# Minibinder interface with a Micrococcales TfoX/Sxy family protein

This site on a TfoX/Sxy family protein from Micrococcales mixes two kinds of chemistry. Methionines, leucines and aromatic rings lie across its strands and loops, interspersed with long, positively charged arginines. A binder has to fit a surface where groups that avoid water sit beside groups that are costly to strip of it.

Target sequence: MELVDRVRAALPRAQERRMFGGTGFLVDGALACSVSPRGLLVRTGRELFAGLVRRPGVAPMVMGGRTSRGWVHVAPDALGDDASLREWVEVAVSAARAAG

Starting design, a helical minibinder of 94 residues: MKEWVKFFYEFVLSFAKKNKSEKEYEEVKRYYERLKKGEEEESLKRLGKIVLKNKKRLEKVLSKKEIKKFEKLIENINEDNFDELIDLLYLIMI

Here is the predicted structure of the unmutated complex.
Amino acid sequence: MELVDRVRAALPRAQERRMFGGTGFLVDGALACSVSPRGLLVRTGRELFAGLVRRPGVAPMVMGGRTSRGWVHVAPDALGDDASLREWVEVAVSAARAAG
Amino acid sequence: MKEWVKFFYEFVLSFAKKNKSEKEYEEVKRYYERLKKGEEEESLKRLGKIVLKNKKRLEKVLSKKEIKKFEKLIENINEDNFDELIDLLYLIMI
């Protein structure tokens, strides 16, 4: 089962948007997470970022030499079991609701 | 030229290329020449407005609150507020 299908099953009411690099899942009008070949881009919000970015298989989003303190990339290897995916999706949903 | 300014210019140029708009692409290059001549404040603001003009694209990935934040940030883009802006820029391009 492809990662995008697993995320869709976990977020059956999220609005989907085709994005330049993958499939985005929106909650309350805000992007919660996005699936791409790199894995899962997850909105964490600034408060949770520092703890989550240190987890294995997690990297910060970096643009122009600057680190986003609100988003992380989670590698596919860290999303192998459904419990792990569900936890990341819950982080994403909570952060998106706060942003909307 | 400061690194973050060059990054912002390159972001807007990439944005214009993805829109397949020759007019926007040439406009972005004109503001880059003005940046090199020292017209930093006005040129950065105009580059930000090129992105904002494409509201349909922004609404695909940004909430209303985030769009208002983007509008506010581009009125005076500077080194102090660029970290807040960069989170929004990333979303616009993915």
């Amino acid at each position: 089962m492809e990662l995008v299908d697993r995320v869709r099953a976990a977020l059956p009411r999220a609005q989907e948007r085709r994005m330049f690099g993958g499939t985005g899942f929106l909650v309350d009008g805000a992007l919660a997470c996005s699936v791409s070949p790199r894995g899962l881009l997850v909105r964490t919000g600034r408060e949770l970022f520092a703890g989550l970015v240190r987890r294995p298989g997690v990297a910060p989003m970096v643009m122009g030499g600057r680190t986003s303190r609100g988003w992380v990339h989670v590698a596919p290897d860290a999303l192998g079991d459904d419990a792990s995916l569900r936890e990341w999706v819950e982080v994403a949903v909570s952060a998106a609701r706060a942003a909307g | 030229m400061k690194e973050w300014v060059k990054f912002f210019y390159e972001f807007v140029l990439s944005f214009a290329k993805k829109n397949k708009s020759e007019k926007e692409y040439e406009e972005v290059k004109r503001y880059y020449e003005r940046l090199k001549k020292g017209e930093e404040e006005e040129s950065l603001k105009r580059l930000g407005k090129i992105v904002l003009k494409n509201k349909k694209r922004l609404e695909k990935v940004l909430s209303k609150k985030e769009i208002k934040k983007f509008e506010k940030l581009i009125e005076n883009i500077n080194e102090d507020n660029f970290d807040e802006l960069i989170d929004l820029l990333y979303l616009i391009m993915i």

All structures and binding effects here are computational predictions, with no experimental measurements behind them.

In the starting complex, binder helix 6 lays F82, I86, Y90 and L91 against the target, while its D83 and D87 form salt bridges with target R66 and R46, respectively. Binder helix 1 meets target F20, M63 and G64, helix 4 reaches target M19 and F20, and E66 in helix 5 pairs with target R43. Each mutant is made from the best design so far, called the template, and compared with it.

## The flank of helix 6, with helices 1 and 4

E84M probably leaves the binder holding the target about as tightly, according to the prediction. In helix 6, both glutamate and methionine only graze target R46, which suggests that this charge contributes little. Some contacts shift elsewhere, including loss of the hydrogen bond from binder Y90 to target H73. The starting design remains the template.

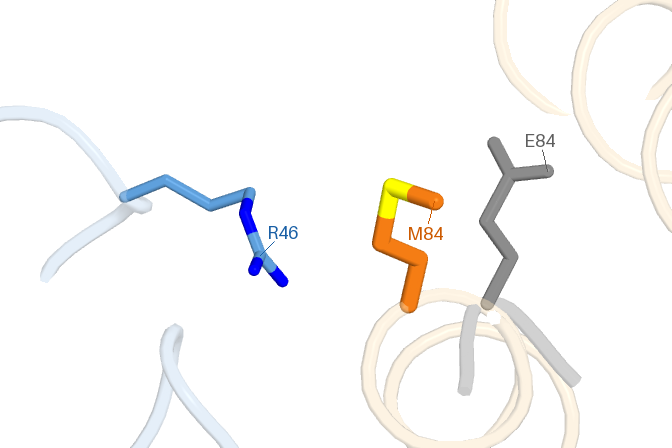
E84M, with the old side chain in gray, the new one in orange and target R46 in blue. Here and below, any dashes link polar atoms that lie close in one sampled model; some don't hold up in repeat predictions, and the text doesn't count them.

The K18R+N19Q+K60R mutant seems, in the model, to bind more strongly than the template. In binder helix 1, arginine at position 18 rests against target F20 as lysine does, and neither asparagine nor glutamine at position 19 makes a lasting contact. In helix 4, binder K60 only brushes target R17 and L26, whereas R60 makes a backbone hydrogen bond to target R17, despite bringing like charges close. That bond may help, but no mutation in the set can be credited alone. All three enter the template.

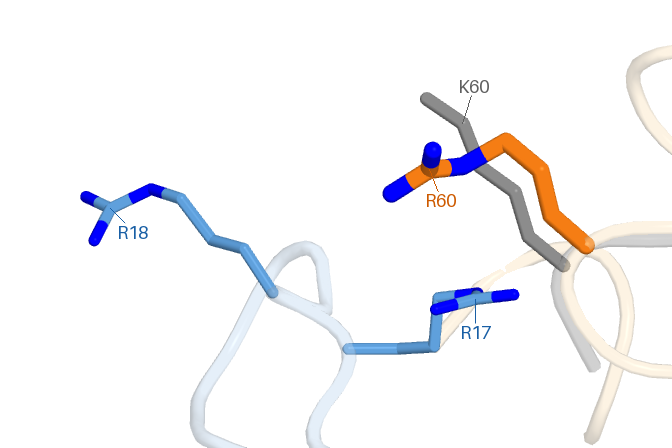
K60R beside target R17 and R18.

## Helix 6 against the target's methionine loop

As a variant of the template, Y90F is predicted to be about equally effective. Removing the hydroxyl removes the hydrogen bond to target H73, but the ring stays against target M61 and M63 and also meets target L41. The hydrogen bond therefore looks dispensable. The template keeps tyrosine.

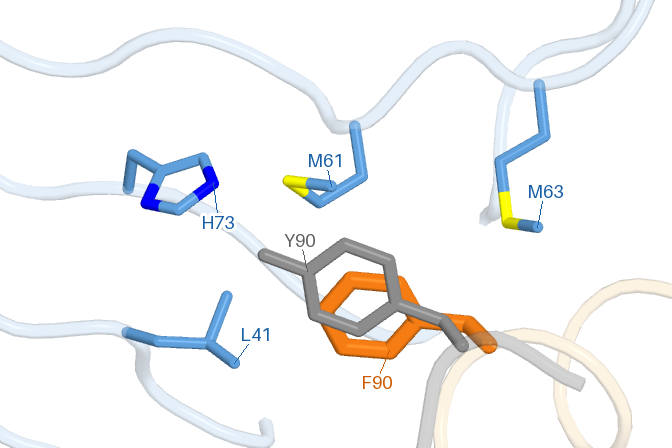
Y90F among target L41, M61, M63 and H73.

The I86A mutant is computed to be a stronger binder than the template. Isoleucine lies against target M63 and R66, while the smaller alanine scarcely reaches R66. That arginine gains contact with binder F7 and loses both its contact with binder W4 and its salt bridge with binder E79. Less bulk may let the target loop settle differently, though the contacts alone do not explain the gain. I86A is carried forward.

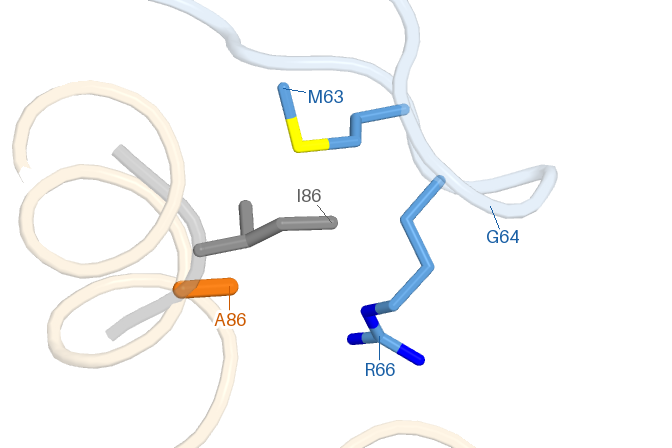
I86A beside target M63, G64 and R66.

## Helix 5 and its surroundings

E66N: a much worse binder, by prediction. Binder E66 forms a salt bridge with target R43, and asparagine is both shorter and uncharged. The mutant cannot be placed reliably on the target, so its contacts are unknown, but loss of the charge pair is a plausible cause. The template retains glutamate.

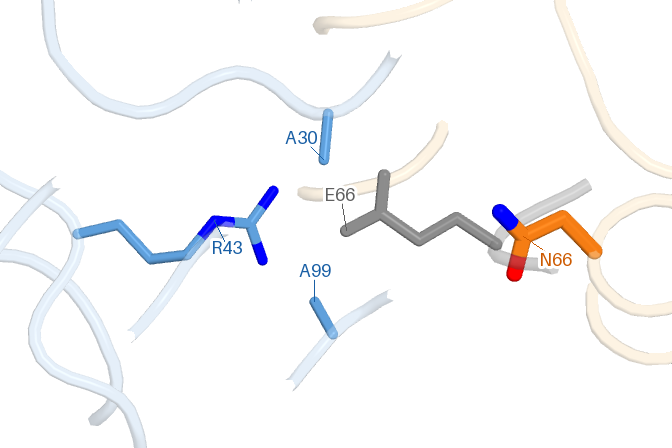
E66N with target A30, R43 and A99.

With D80E, predicted affinity stays about where it is. The mutation lengthens an acidic side chain in binder helix 6, and neither version holds a steady contact with the target. There is apparently little for the extra reach to act on, and the template is unchanged.

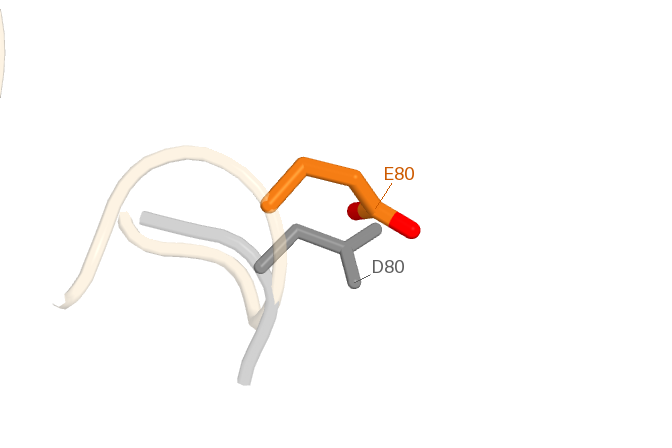
D80E, with no target residue close enough to be drawn.

L62M probably leaves the binder gripping the target more tightly, as modelled. In the loop before helix 5, leucine and methionine alike only skim target G29. Elsewhere, binder L91 gains contact with target L31, while the hydrogen bonds from binder R60 to target R17 and from binder S63 to the backbone of target A99 disappear. The flexible methionine may subtly reseat the binder, but its own contacts offer no explanation. L62M joins the template.

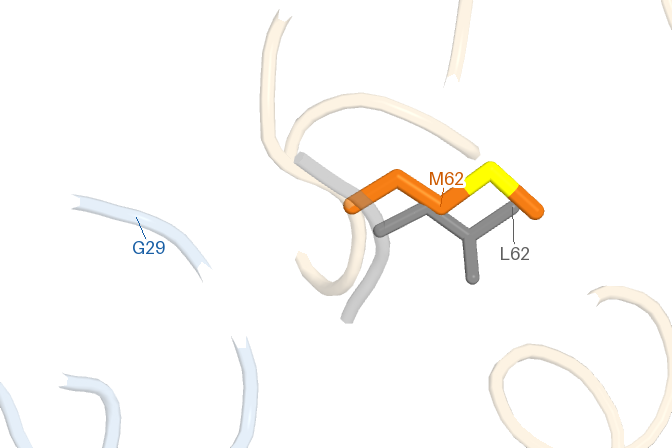
L62M near target G29.

## Around target R66 and R43

It seems from the prediction that F7H+F82W+Y90D binds about as strongly as the template. In binder helix 1, H7 keeps the contact with target R66 but loses target G64. In helix 6, W82 hardly meets the arginine against which F82 rests. Binder D90 gives up target M63, stays against M61, and forms a salt bridge with target R66 and a hydrogen bond to target S68.

Target R66 also exchanges its salt bridge with binder D83 for one with D87 and meets binder A86, while binder R60 regains its backbone bond to target R17. New polar contacts may offset the lost nonpolar ones, although the individual effects cannot be separated here. None of these mutations is kept.

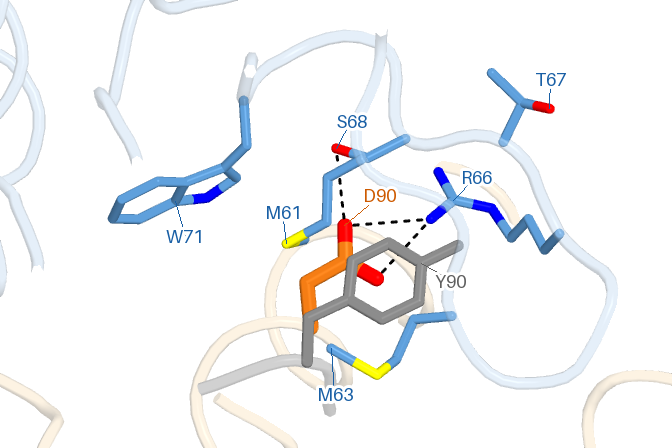
Y90D from the combined mutant, with target M61, M63, R66, T67, S68 and W71.

As a variant of the template, D83R is expected to be a far weaker binder. In helix 6, D83 forms salt bridges with target R66 and R69 and a backbone hydrogen bond to target R46. The mutant has no dependable bound structure. Reversing the charge likely turns attraction to this arginine cluster into repulsion, and the added bulk may also interfere. Aspartate stays.

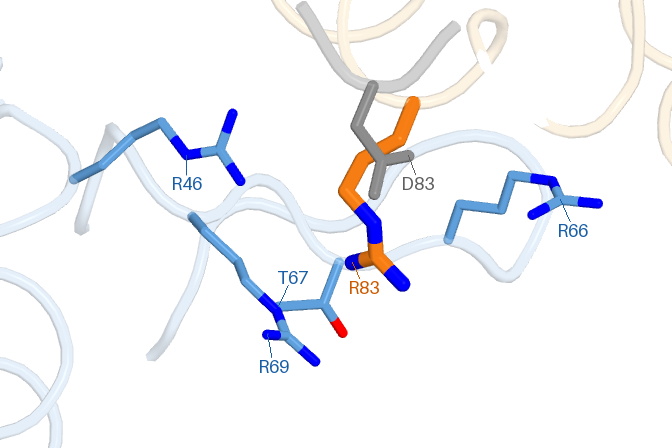
D83R among target R46, R66, T67 and R69.

The E66P mutant is predicted to be much weaker than the template. Proline cannot supply the salt bridge to target R43, and no trustworthy placement emerges. It may also distort binder helix 5, but the similar result with asparagine suggests that losing the carboxylate is enough. The mutation is dropped.

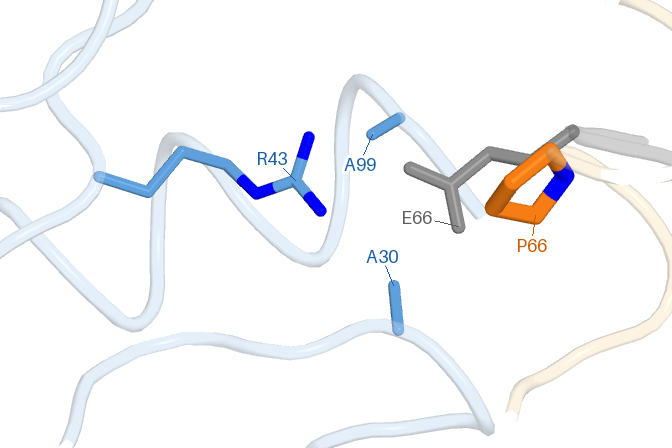
E66P laid onto the earlier design's pose, with target A30, R43 and A99.

F82L: a worse binder in the computed comparison. Both side chains reach from helix 6 to target R66. Binder F7 loses target G64 and binder S63 loses target A30, while binder Y90 gains a hydrogen bond to the backbone of target R66 and binder I94 meets target L31. A flat aromatic ring may suit arginine better than a branched aliphatic group does, though these contacts do not establish that. The template keeps F82.

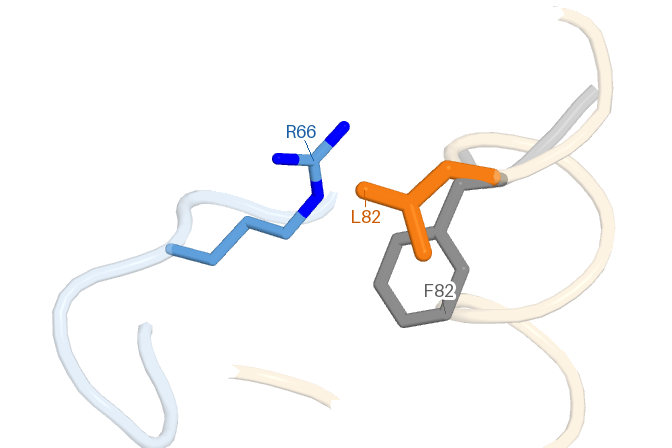
F82L beside target R66.

With E66L, affinity for the target is expected to fall sharply. Leucine generally suits a helix but offers no charge to target R43, and the bound arrangement is again uncertain. Since a polar amide, proline and a helix-friendly hydrophobic residue all fare alike, the missing salt bridge is the simplest shared explanation. Binder E66 remains.

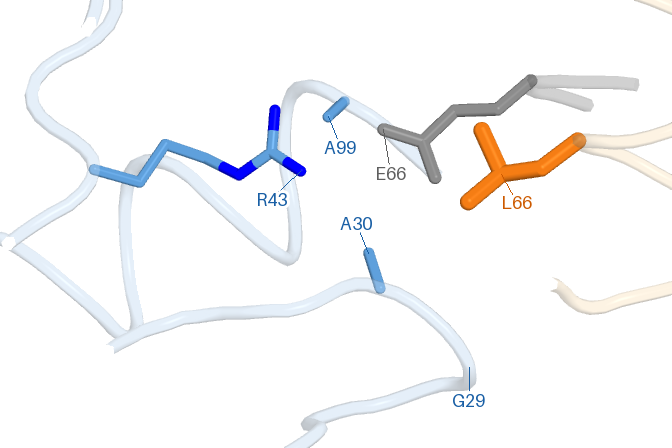
E66L with target G29, A30, R43 and A99.

## Helix 6 and the adjoining loop over the target's strands

L91M probably leaves modelled binding about as tight as before. Methionine occupies the same place as leucine, against target L31 and W71, so either seems able to cover this nonpolar patch. A backbone hydrogen bond appears between binder V61 and target L31 without evident benefit. The mutation is not adopted.

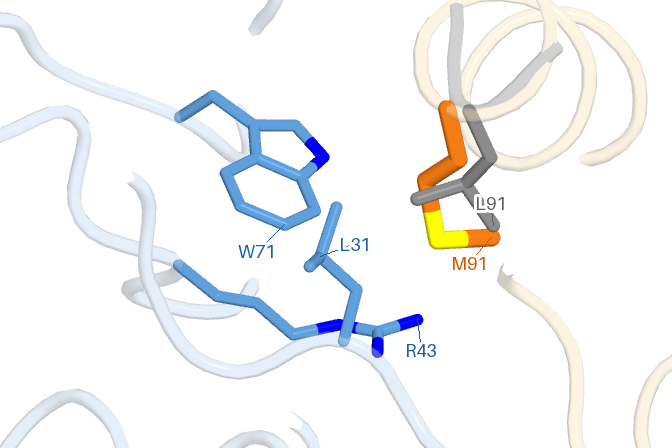
L91M with target L31, R43 and W71.

The L91I mutant appears, by computation, to bind more strongly than the template. Isoleucine also sits against target L31 and W71, and the new contacts lie elsewhere. Binder R60 settles against target R17 and recovers its backbone hydrogen bond there, while the backbones of binder I94 and target G21 form a hydrogen bond. Because leucine, methionine and isoleucine share the same partners, the advantage may come from shape, with isoleucine branching closer to the backbone. L91I enters the template.

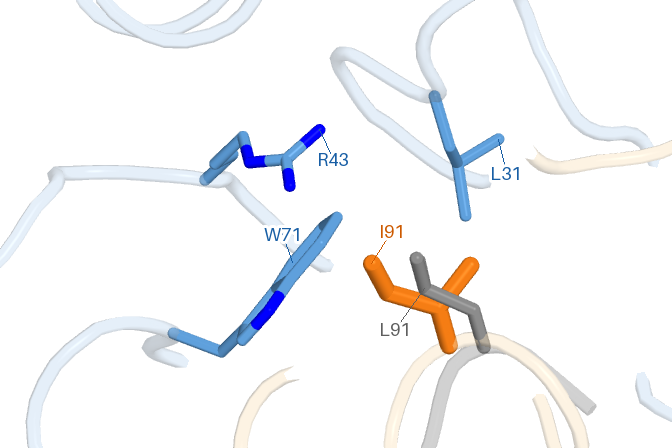
L91I with target L31, R43 and W71.

As a variant of the template, I94Q is predicted to bind about equally well. The binder's C-terminal isoleucine touches target M19, L31, L41, M61 and W71. Glutamine loses M61 and W71 but keeps the others, and adds a backbone hydrogen bond with target F20 to the one with G21. Binder F11 also meets target M63. These gains may balance the reduced nonpolar contact, and isoleucine is retained.

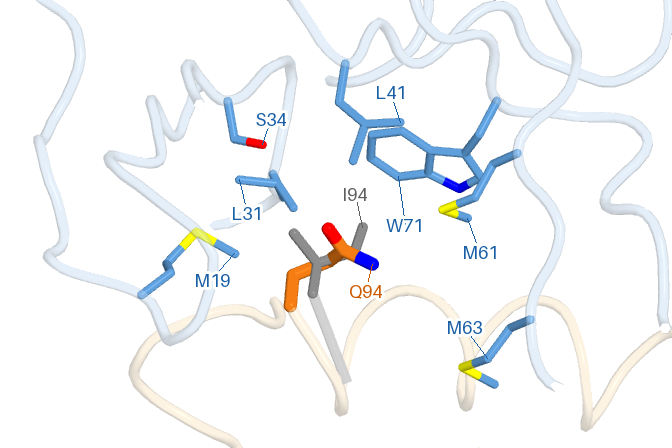
I94Q among target M19, L31, S34, L41, M61, M63 and W71.

The Y90D mutant, on its own, is little different from the template in predicted binding. Aspartate loses tyrosine's contact with target M63, remains against M61 and S68, and adds a salt bridge to target R66 and a hydrogen bond to S68. Binder A86 replaces F82 against target R66, and a backbone bond forms between binder V61 and target L31 as the one between binder I94 and target G21 is lost. Position 90 apparently borders both nonpolar and charged surface and can use either. The template keeps Y90.

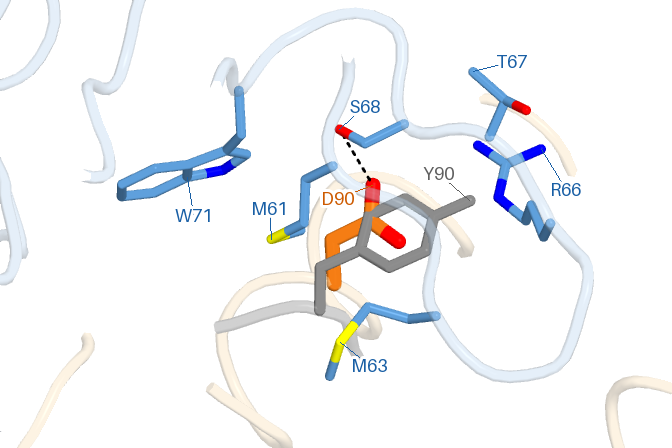
Y90D alone, with target M61, M63, R66, T67, S68 and W71.

## The interface as a whole

The best design carries K18R+N19Q+K60R+L62M+I86A+L91I. It is predicted to bind far better than the starting design, and its interface is modelled with confidence.

Final sequence: MKEWVKFFYEFVLSFAKRQKSEKEYEEVKRYYERLKKGEEEESLKRLGKIVLKNKKRLERVMSKKEIKKFEKLIENINEDNFDELADLLYIIMI

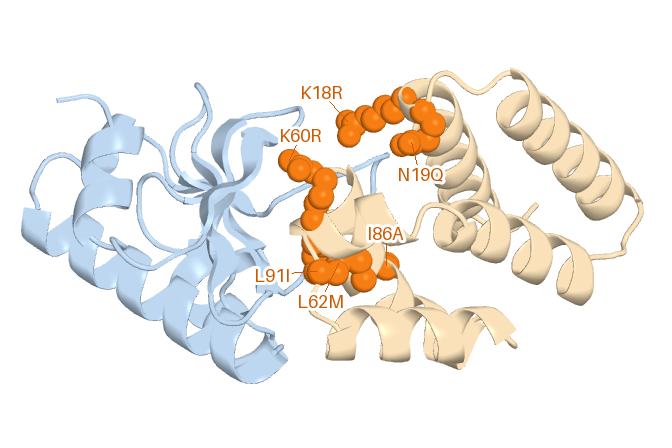
The final complex, with the target in pale blue, the binder in pale orange and side chains that differ from the start as orange spheres.

Above all, the predictions favor acidic side chains facing the target's arginines: binder E66 opposite target R43, and binder D83 opposite target R66 and R69. Binder D87 pairs with target R46, though its contribution is untested.

Around those charges, they favor phenylalanine over leucine at binder position 82, a small alanine at 86, and isoleucine at 91 against target L31 and W71. Methionine is preferred at binder position 62 for unclear reasons, and binder R18, Q19 and R60 are supported only as a set. There is more freedom at binder position 90, which accepts an aromatic ring or aspartate, at 94, which accepts isoleucine or glutamine, and at the peripheral positions 80 and 84. The changes most strongly disfavored in these predictions are removing the carboxylate at binder position 66 and placing a positive charge at binder position 83.